The target is a universal stress protein from Bacillaceae: MLRLKSILLASDGSPHASKAAEHVVTLLKGGTEYKLMIVHVIDHEASKRDAWLCMNPGARQREREEKLKPVCNIFEKAELAYSVNLTKGDPAEEIMLCSQKENVDMIVIGSRGLNAIQELMLGSVCHKVVQKADRPVLVVR

The starting antibody Fv, numbered sequentially along each chain, is: VH: QVQLVQSGAEVKKPGASVKVSCKAFGYTYWDNHLHWVRQAPGQGLEWVGWINPLVGFTRYAQKFQGRVTMTRDTSISTAYMELSRLRSDDTAVYYCARGNYDLDLSLDSWGQGTMVTVSS VL: DIQMTQSPSSVSASVGDRVTIACQASQYIDGFLNWYQQRPGKAPQLLIYKASSRASGVPSRFSGSGSGTDFTLTINSLQPEDFATYYCQQYKKLPWTFGGGTKLEIK

Predicted starting complex, target first:
């Protein structure tokens, strides 16, 4: 259907990220030529709590696994090839930088992250990416 | 640079189990699936399965389903393959290999191999 | 499962010769085919990925071609270090499967 060759999925492990991954499966089903990357950003603004996790390597690894496992399992079960880019920094900035470095055709992102306080609002990361990205963004609600 | 180092040779009796280790050096091992491939003496290569070290997801060739378990310990960059209910036709060199996404999933780095001998 | 048939199973050749190894898939695999070289007593090494792309450090005398079900590996101007066994491998569908190998020997 679509001639998408390269997709970047931004994931923080939330249910909305999993919904976004399921949509990517639908977009790529039956295709033979594609690139698929998951970007997961460790937010440096949350680094003080994450600094405690850095001092506890086992806990940090388990949290990383738990956050990525739902999306990875969706792609594994669909037999899609993918790569994972783990990065540090501001999530919106790192997502956009990754999309530019990899020259993706589309960024796919869930409308909200783990801190979904209001059902009708876009999360702050999604809002920034939609506002500033220089390529198509698919927001999955 | 990229290096996969495997555990030493094993001699086992039929019915036993073997666990082979594969330690990764020189790359971010969580970005790529780790594969296991075996080669019986004088024979060709046979894919056993793979593990995604990041999340622990596994796929096994149907021939090995129910007898093979692949695991990893991310704290020491080490993957494991355990094969149970060994038979004499499981005698082979067992390789771990890195699937490289940037080279279209090709197996671009291989361990040195672990000889597993199953005999009475 | 996709069966991979290599031919010939062995070939004798001299340094400087041109050698072609064939690999046939039992089903359409597009270009999802790799080639590996295995020297005696050593682990396999990647030569060609995605049917025709040379891996880093692989000499230009190695080339891969083909698509669909029929693939070839060509070695131009054979060198002493090229005497090894060569395997094709499909990665279109699980389980990944290898050809039976082609042993290249010094004549």
């Amino acid at each position: 259907m679509l001639r998408l060759k390269s997709i970047l999925l931004a994931s923080d492990g939330s249910p909305h990220a999993s919904k976004a991954a399921e949509h990517v499966v639908t977009l790529l089903k039956g295709g033979t030529e594609y690139k698929l990357m998951i970007v997961h950003v460790i937010d440096h603004e949350a680094s003080k709590r994450d600094a405690w996790l850095c001092m506890n390597p086992g806990a940090r690894q388990r949290e990383r696994e738990e956050k990525l496992k739902p999306v990875c399992n969706i792609f594994e079960k669909a037999e899609l090839a993918y790569s994972v880019n783990l990065t540090k920094g501001d999530p919106a900035e790192e997502i956009m930088l990754c999309s530019q470095k990899e020259n993706v055709d589309m960024i796919v992102i869930g409308s909200r992250g783990l801190n979904a306080i209001q059902e009708l609002m876009l999360g702050s990361v999604c809002h920034k990416v939609v506002q500033k990205a220089d390529r198509p963004v698919l927001v999955v609600r | 640079q990229v290096q996969l180092v495997q555990s030493g040779a094993e001699v086992k009796k039929p019915g036993a189990s073997v666990k082979v280790s594969c330690k990764a050096f020189g790359y971010t091992y969580w970005d790529n699936h780790l594969h296991w491939v075996r080669q019986a003496p004088g024979q060709g290569l046979e894919w056993v399965g793979w593990i995604n070290p990041l999340v622990g997801f596994t796929r096994y060739a149907q021939k090995f389903q129910g007898r093979v378990t692949m695991t990893r310990d991310t704290s020491i960059s080490t993957a494991y393959m355990e094969l149970s209910r060994l038979r004499s036709d499981d005698t082979a060199v067992y390789y771990c290999a890195r699937g490289n996404y940037d080279l279209d999933l090709s197996l671009d780095s291989w361990g040195q191999g672990t000889m597993v001998t199953v005999s009475s | 499962d996709i069966q991979m048939t290599q031919s010939p199973s062995s070939v004798s050749a001299s340094v400087g010769d041109r050698v072609t190894i064939a690999c046939q898939a039992s089903q359409y695999i597009d270009g999802f085919l790799n080639w590996y070289q295995q020297r005696p007593g050593k682990a396999p090494q990647l030569l060609i990925y995605k049917a025709s792309s040379r891996a880093s450090g692989v000499p230009s005398r190695f080339s891969g071609s083909g698509s669909g079900t029929d693939f070839t590996l060509t070695i131009n101007s054979l060198q002493p270090e090229d005497f090894a066994t060569y395997y094709c491998q499909q990665y279109k569908k699980l389980p990944w499967t290898f050809g039976g190998g082609t042993k290249l020997e010094i004549k």

All structures and changes in binding described here are computed predictions, and none has been confirmed by measurement.

The first mutant combines VH Asp31→Ser with VH His33→Phe. Asp31 only grazes target Val84, while His33 hydrogen-bonds to target Glu76 and rests against Tyr82. The pair ranks far lower than the starting design, which remains the parent sequence. No reliable bound arrangement emerges, so contacts cannot explain the drop.

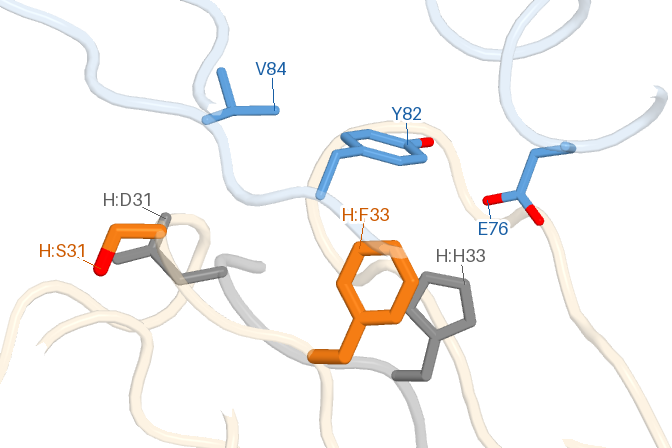
VH His33→Phe and Asp31→Ser near target Glu76, Tyr82 and Val84, with old side chains gray, new ones orange and target residues blue. Throughout, dashed lines are the polar contacts of just the one model drawn; a bond that most other predictions lack is treated as absent in the text.

Next come VH Asn52→Ser and VL Asp30→Ile. Asn52 hydrogen-bonds to target Glu76 and Tyr82, and Asp30 brushes target Thr32. Predicted binding is much weaker, and the complex cannot be modelled with confidence. Serine may be too short to reach asparagine's partners, although the VL swap could also contribute.

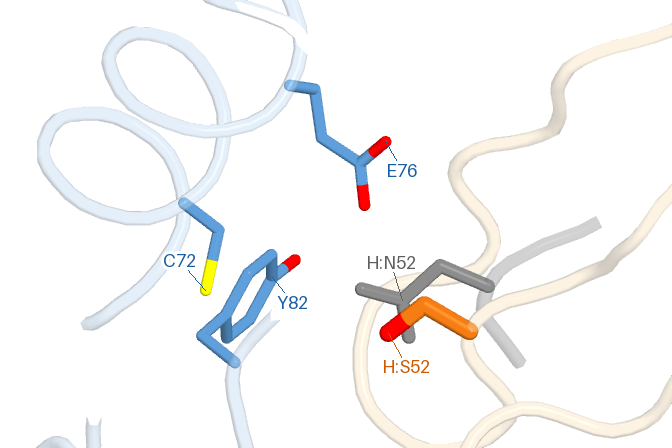
VH Asn52→Ser with target Cys72, Glu76 and Tyr82.

VH Tyr101→Phe is paired with VL Lys92→Arg. Tyr101, in CDR-H3, hydrogen-bonds to the backbone of target Leu36 and lies against Ala81, Tyr82 and Ser83; Lys92 scarcely reaches target Thr32. This mutant is predicted to bind far worse. Its placement is uncertain, so the missing tyrosine hydroxyl is only a candidate cause.

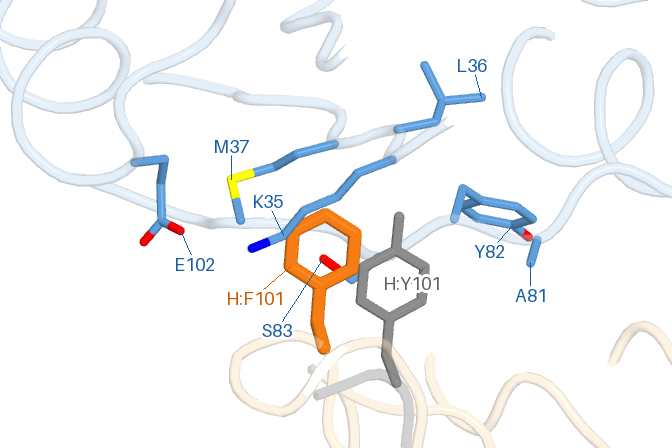
VH Tyr101→Phe amid target Leu36, Ala81, Tyr82 and Ser83.

Another mutant joins VH Leu54→Ile to VH Tyr101→Pro. Leu54, in CDR-H2, sits against target Leu68 and Val84, and Tyr101 has the contacts just described. The combination ranks lower. Ile54 touches target Val84 and Leu86 and makes a backbone hydrogen bond to Gln61, while Pro101 meets target Ser83 and makes one to Lys35. VH Asn52 loses its bond to target Glu76. That loss and proline's smaller surface may outweigh the new contacts.

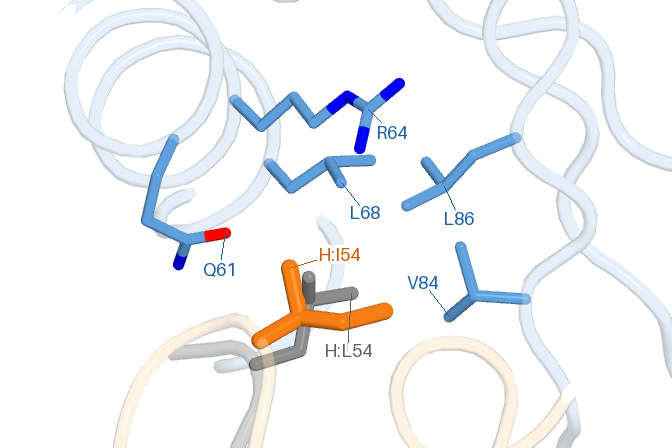
VH Leu54→Ile beside target Gln61, Leu68, Val84 and Leu86.

Now VH Asp31→Ser accompanies VH Leu105→Phe. Asp31 has its marginal contact with target Val84, and Leu105, in CDR-H3, touches target Ala81. Together the swaps are predicted to strengthen binding, and this mutant becomes the parent sequence. Phe105 spreads across target Lys35, Leu36, Ala81 and Tyr82. The Ser31 backbone hydrogen-bonds to target Ser83 and to the backbone of Val84, while VH Trp50 takes over from VH Asn52 in bonding to target Glu76. The larger ring plausibly fills space that leucine leaves open as CDR-H1 settles against the target strand, but neither swap can be credited alone.

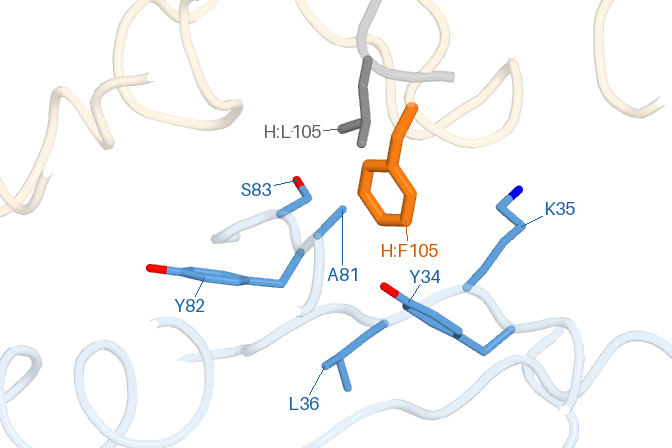
VH Leu105→Phe with target Lys35, Leu36, Ala81 and Tyr82.

On this background, the swaps are VH Trp50→Tyr and VL Lys92→Tyr. Besides bonding to target Glu76, Trp50 leans on Leu80 and Ala81; Lys92 here hydrogen-bonds to the backbone of target Gly31. Predicted binding is weaker. Tyr50 keeps the Glu76 bond but leaves Leu80 and Ala81, and Tyr92 finds no lasting partner. Preserving one hydrogen bond apparently does not make up for the contacts lost on both chains.

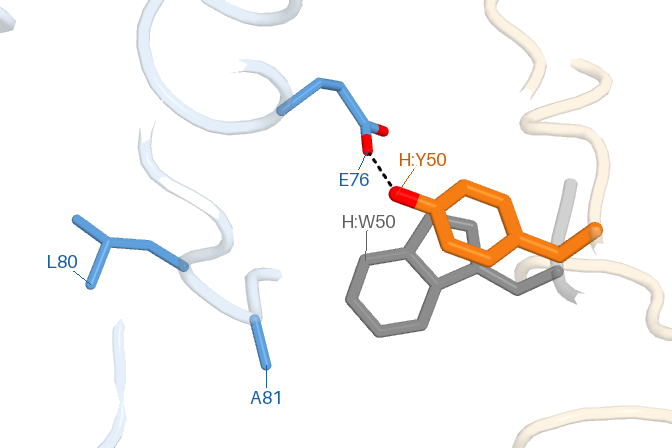
VH Trp50→Tyr near target Glu76, Leu80 and Ala81.

Consider VH Tyr101→Arg with VH Phe105→Leu. In the current parent sequence, Tyr101 hydrogen-bonds to target Ser6 and contacts Lys35, Leu36, Met37, Ser83 and Glu102, next to the patch under Phe105. The mutant ranks far lower. Arg101 forms a salt bridge with target Glu102 but gives up Lys35 and Leu36, and Leu105 reaches only target Ala81. The backbone bonds of VH Ser31 also disappear. A charge pair seems a poor exchange for two broad aromatic surfaces.

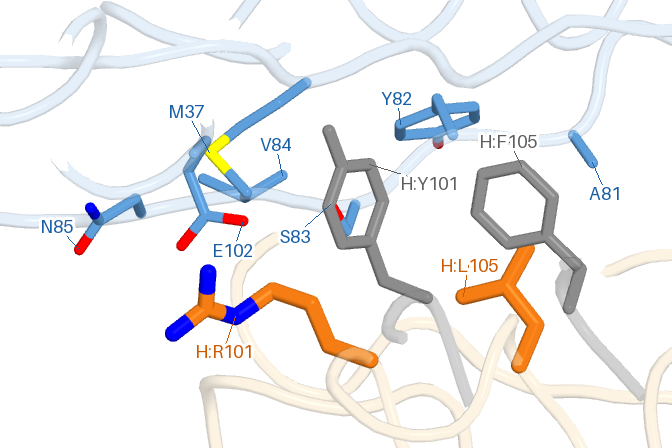
VH Tyr101→Arg and Phe105→Leu with target Met37, Ala81, Ser83 and Glu102.

The next mutant carries VH Ser31→Lys and VH Phe57→Gln. Ser31 holds target Ser83 and Val84 through its backbone, and Phe57, in CDR-H2, lies along the target helix at Lys69, Cys72, Asn73 and Glu76. The pair is predicted to weaken binding. Lys31 retains the backbone bonds, which need no particular side chain. Gln57 gains a hydrogen bond to target Asn73 and loses touch with Cys72. These modest changes do not clearly explain the result.

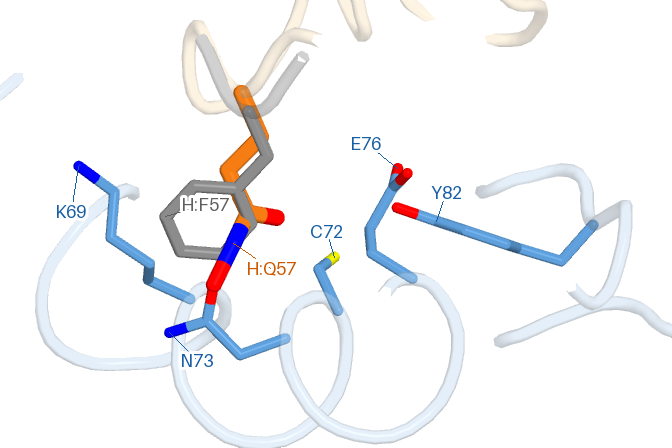
VH Phe57→Gln along target Lys69, Cys72, Asn73 and Glu76.

VH Tyr101→Asn comes with VL Gly31→Lys. The tyrosine spans the target strands bearing Met37 and Ser83, and the glycine backbone hydrogen-bonds to target Glu33. These swaps are predicted to be highly damaging. Asn101 bonds to target Ser83 and touches Lys35 but no longer covers Leu36 or Met37, while Lys31 merely skims target Glu33. A new salt bridge from VH Asp102 to target Lys35 appears insufficient to compensate.

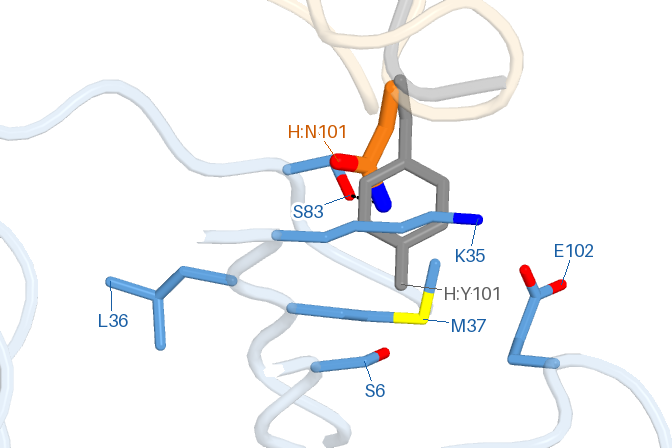
VH Tyr101→Asn among target Lys35, Leu36, Met37 and Ser83.

VH His33→Ile and VH Tyr101→Gln change the histidine at target Glu76 and Tyr82 together with that same strand-spanning tyrosine. Predicted binding is far weaker, with no dependable model of the complex. Removing rings at two parts of the interface may leave too little to position the antibody.

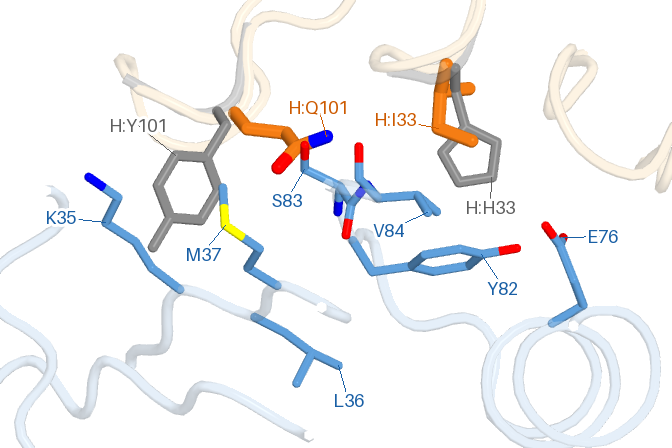
VH Tyr101→Gln and His33→Ile, superimposed on the parent sequence's pose, with target Lys35, Met37, Glu76 and Tyr82.

With VH Phe57→Asn and VH Tyr101→Glu, polar side chains replace the rings lying on the target's helix and strands, respectively. The mutant ranks far lower and cannot be placed confidently. One possible cause is that glutamate both sacrifices tyrosine's packing and brings a negative charge near target Glu102.

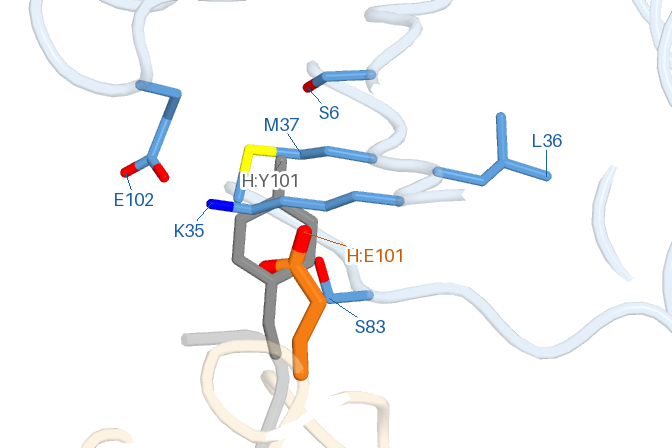
VH Tyr101→Glu near target Ser6, Lys35, Met37 and Glu102.

VH His33→Phe is now combined with VH Phe57→Thr. His33 still bonds to target Glu76 and touches Tyr82, and Phe57 covers the target helix from Lys69 to Glu76. This mutant is predicted to bind better and becomes the parent sequence. Phe33 presses against target Glu76 and Tyr82, while Thr57 touches target Lys69 and hydrogen-bonds to Glu76. The positions seem to trade roles, with threonine supplying the bond that phenylalanine cannot make. Notice that Ser31 and Phe33 together rank far lower in the first mutant, so their effect appears to depend on VH Thr57, VH Phe105 or both.

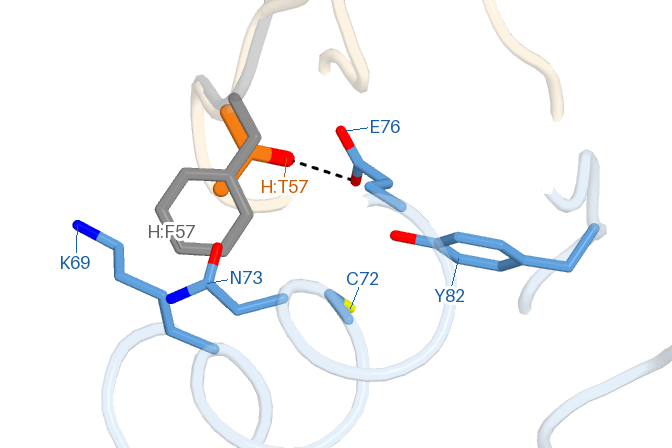
VH Phe57→Thr with target Lys69, Glu76 and Tyr82.

From here, VH Tyr101→Phe is tried with VL Gly31→Ser. Tyr101 now rests on target Lys35, Leu36, Met37 and Ser83 without a hydrogen bond, and Gly31 just reaches target Thr32. Predicted binding is much weaker. Phe101 keeps the same packing partners and VL Ser31 bonds to target Glu33, so local contacts do not explain the drop. Elsewhere, VH Ser31 loses its backbone bonds and VH Trp50 its bond to target Glu76, suggesting that one or both swaps shift the wider interface.

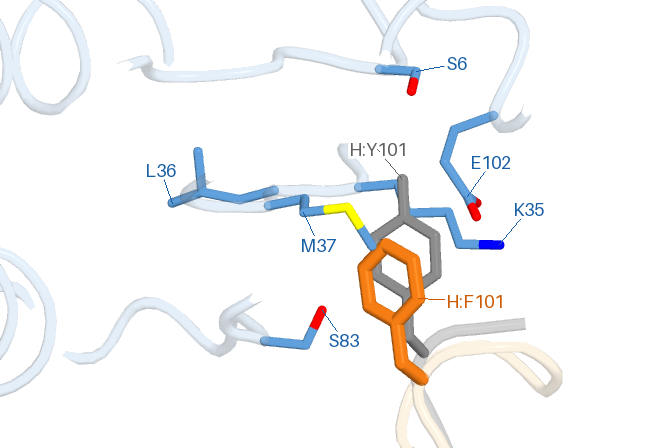
VH Tyr101→Phe beside target Lys35, Leu36, Met37 and Ser83.

VH Asn32→Glu is paired with VL Phe32→Leu. Asn32 makes only slight contact with target Ser83, whereas Phe32, in CDR-L1, covers the target loop at Thr32, Glu33 and Tyr34. The mutant ranks lower. Glu32 gains a hydrogen bond to target Ser83, but Leu32 misses target Tyr34. The lost aromatic coverage may matter more than the added bond.

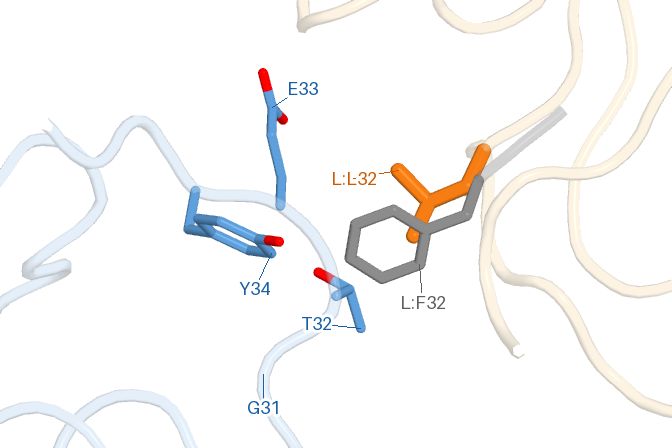
VL Phe32→Leu against target Thr32, Glu33 and Tyr34.

The best design overall carries VH Asp31→Ser, His33→Phe, Phe57→Thr and Leu105→Phe, with VL unchanged. It ranks far higher than the start, and its interface is modelled with confidence.

Its sequence is: VH: QVQLVQSGAEVKKPGASVKVSCKAFGYTYWSNFLHWVRQAPGQGLEWVGWINPLVGTTRYAQKFQGRVTMTRDTSISTAYMELSRLRSDDTAVYYCARGNYDLDFSLDSWGQGTMVTVSS VL: DIQMTQSPSSVSASVGDRVTIACQASQYIDGFLNWYQQRPGKAPQLLIYKASSRASGVPSRFSGSGSGTDFTLTINSLQPEDFATYYCQQYKKLPWTFGGGTKLEIK

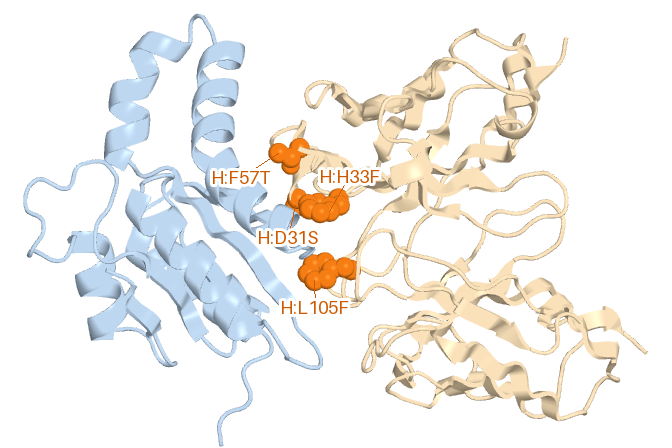
The whole final complex, with the target pale blue, the binder pale orange and side chains that differ from the start as orange spheres.

For this target, the predictions favor broad aromatic contacts: VH Tyr101 across target Lys35, Leu36, Met37 and Ser83, VH Phe105 over target Tyr34, Lys35, Ala81 and Tyr82, and VL Phe32 on the neighboring loop. They favor serine at VH 31, with its backbone paired to target Val84. Around target Glu76, they favor packing from VH Phe33 combined with hydrogen-bond donors at VH Trp50 and Thr57. The best design also keeps aliphatic VH Leu54 and Val55 against target Leu68, VH Asn52 bonded to target Tyr82, and salt bridges from VH Arg72 to target Glu65 and VL Lys50 to target Glu33.

The predictions argue most consistently against replacing VH Tyr101: every mutant lacking it ranks lower, even with phenylalanine, although each also carries a second swap. They also discourage shrinking the side chains at VH 50, VH 105 or VL 32, and introducing VH Phe33 without its accompanying swaps. An added hydrogen bond or salt bridge appears to be worth little here when the surrounding packing or backbone pairing is lost.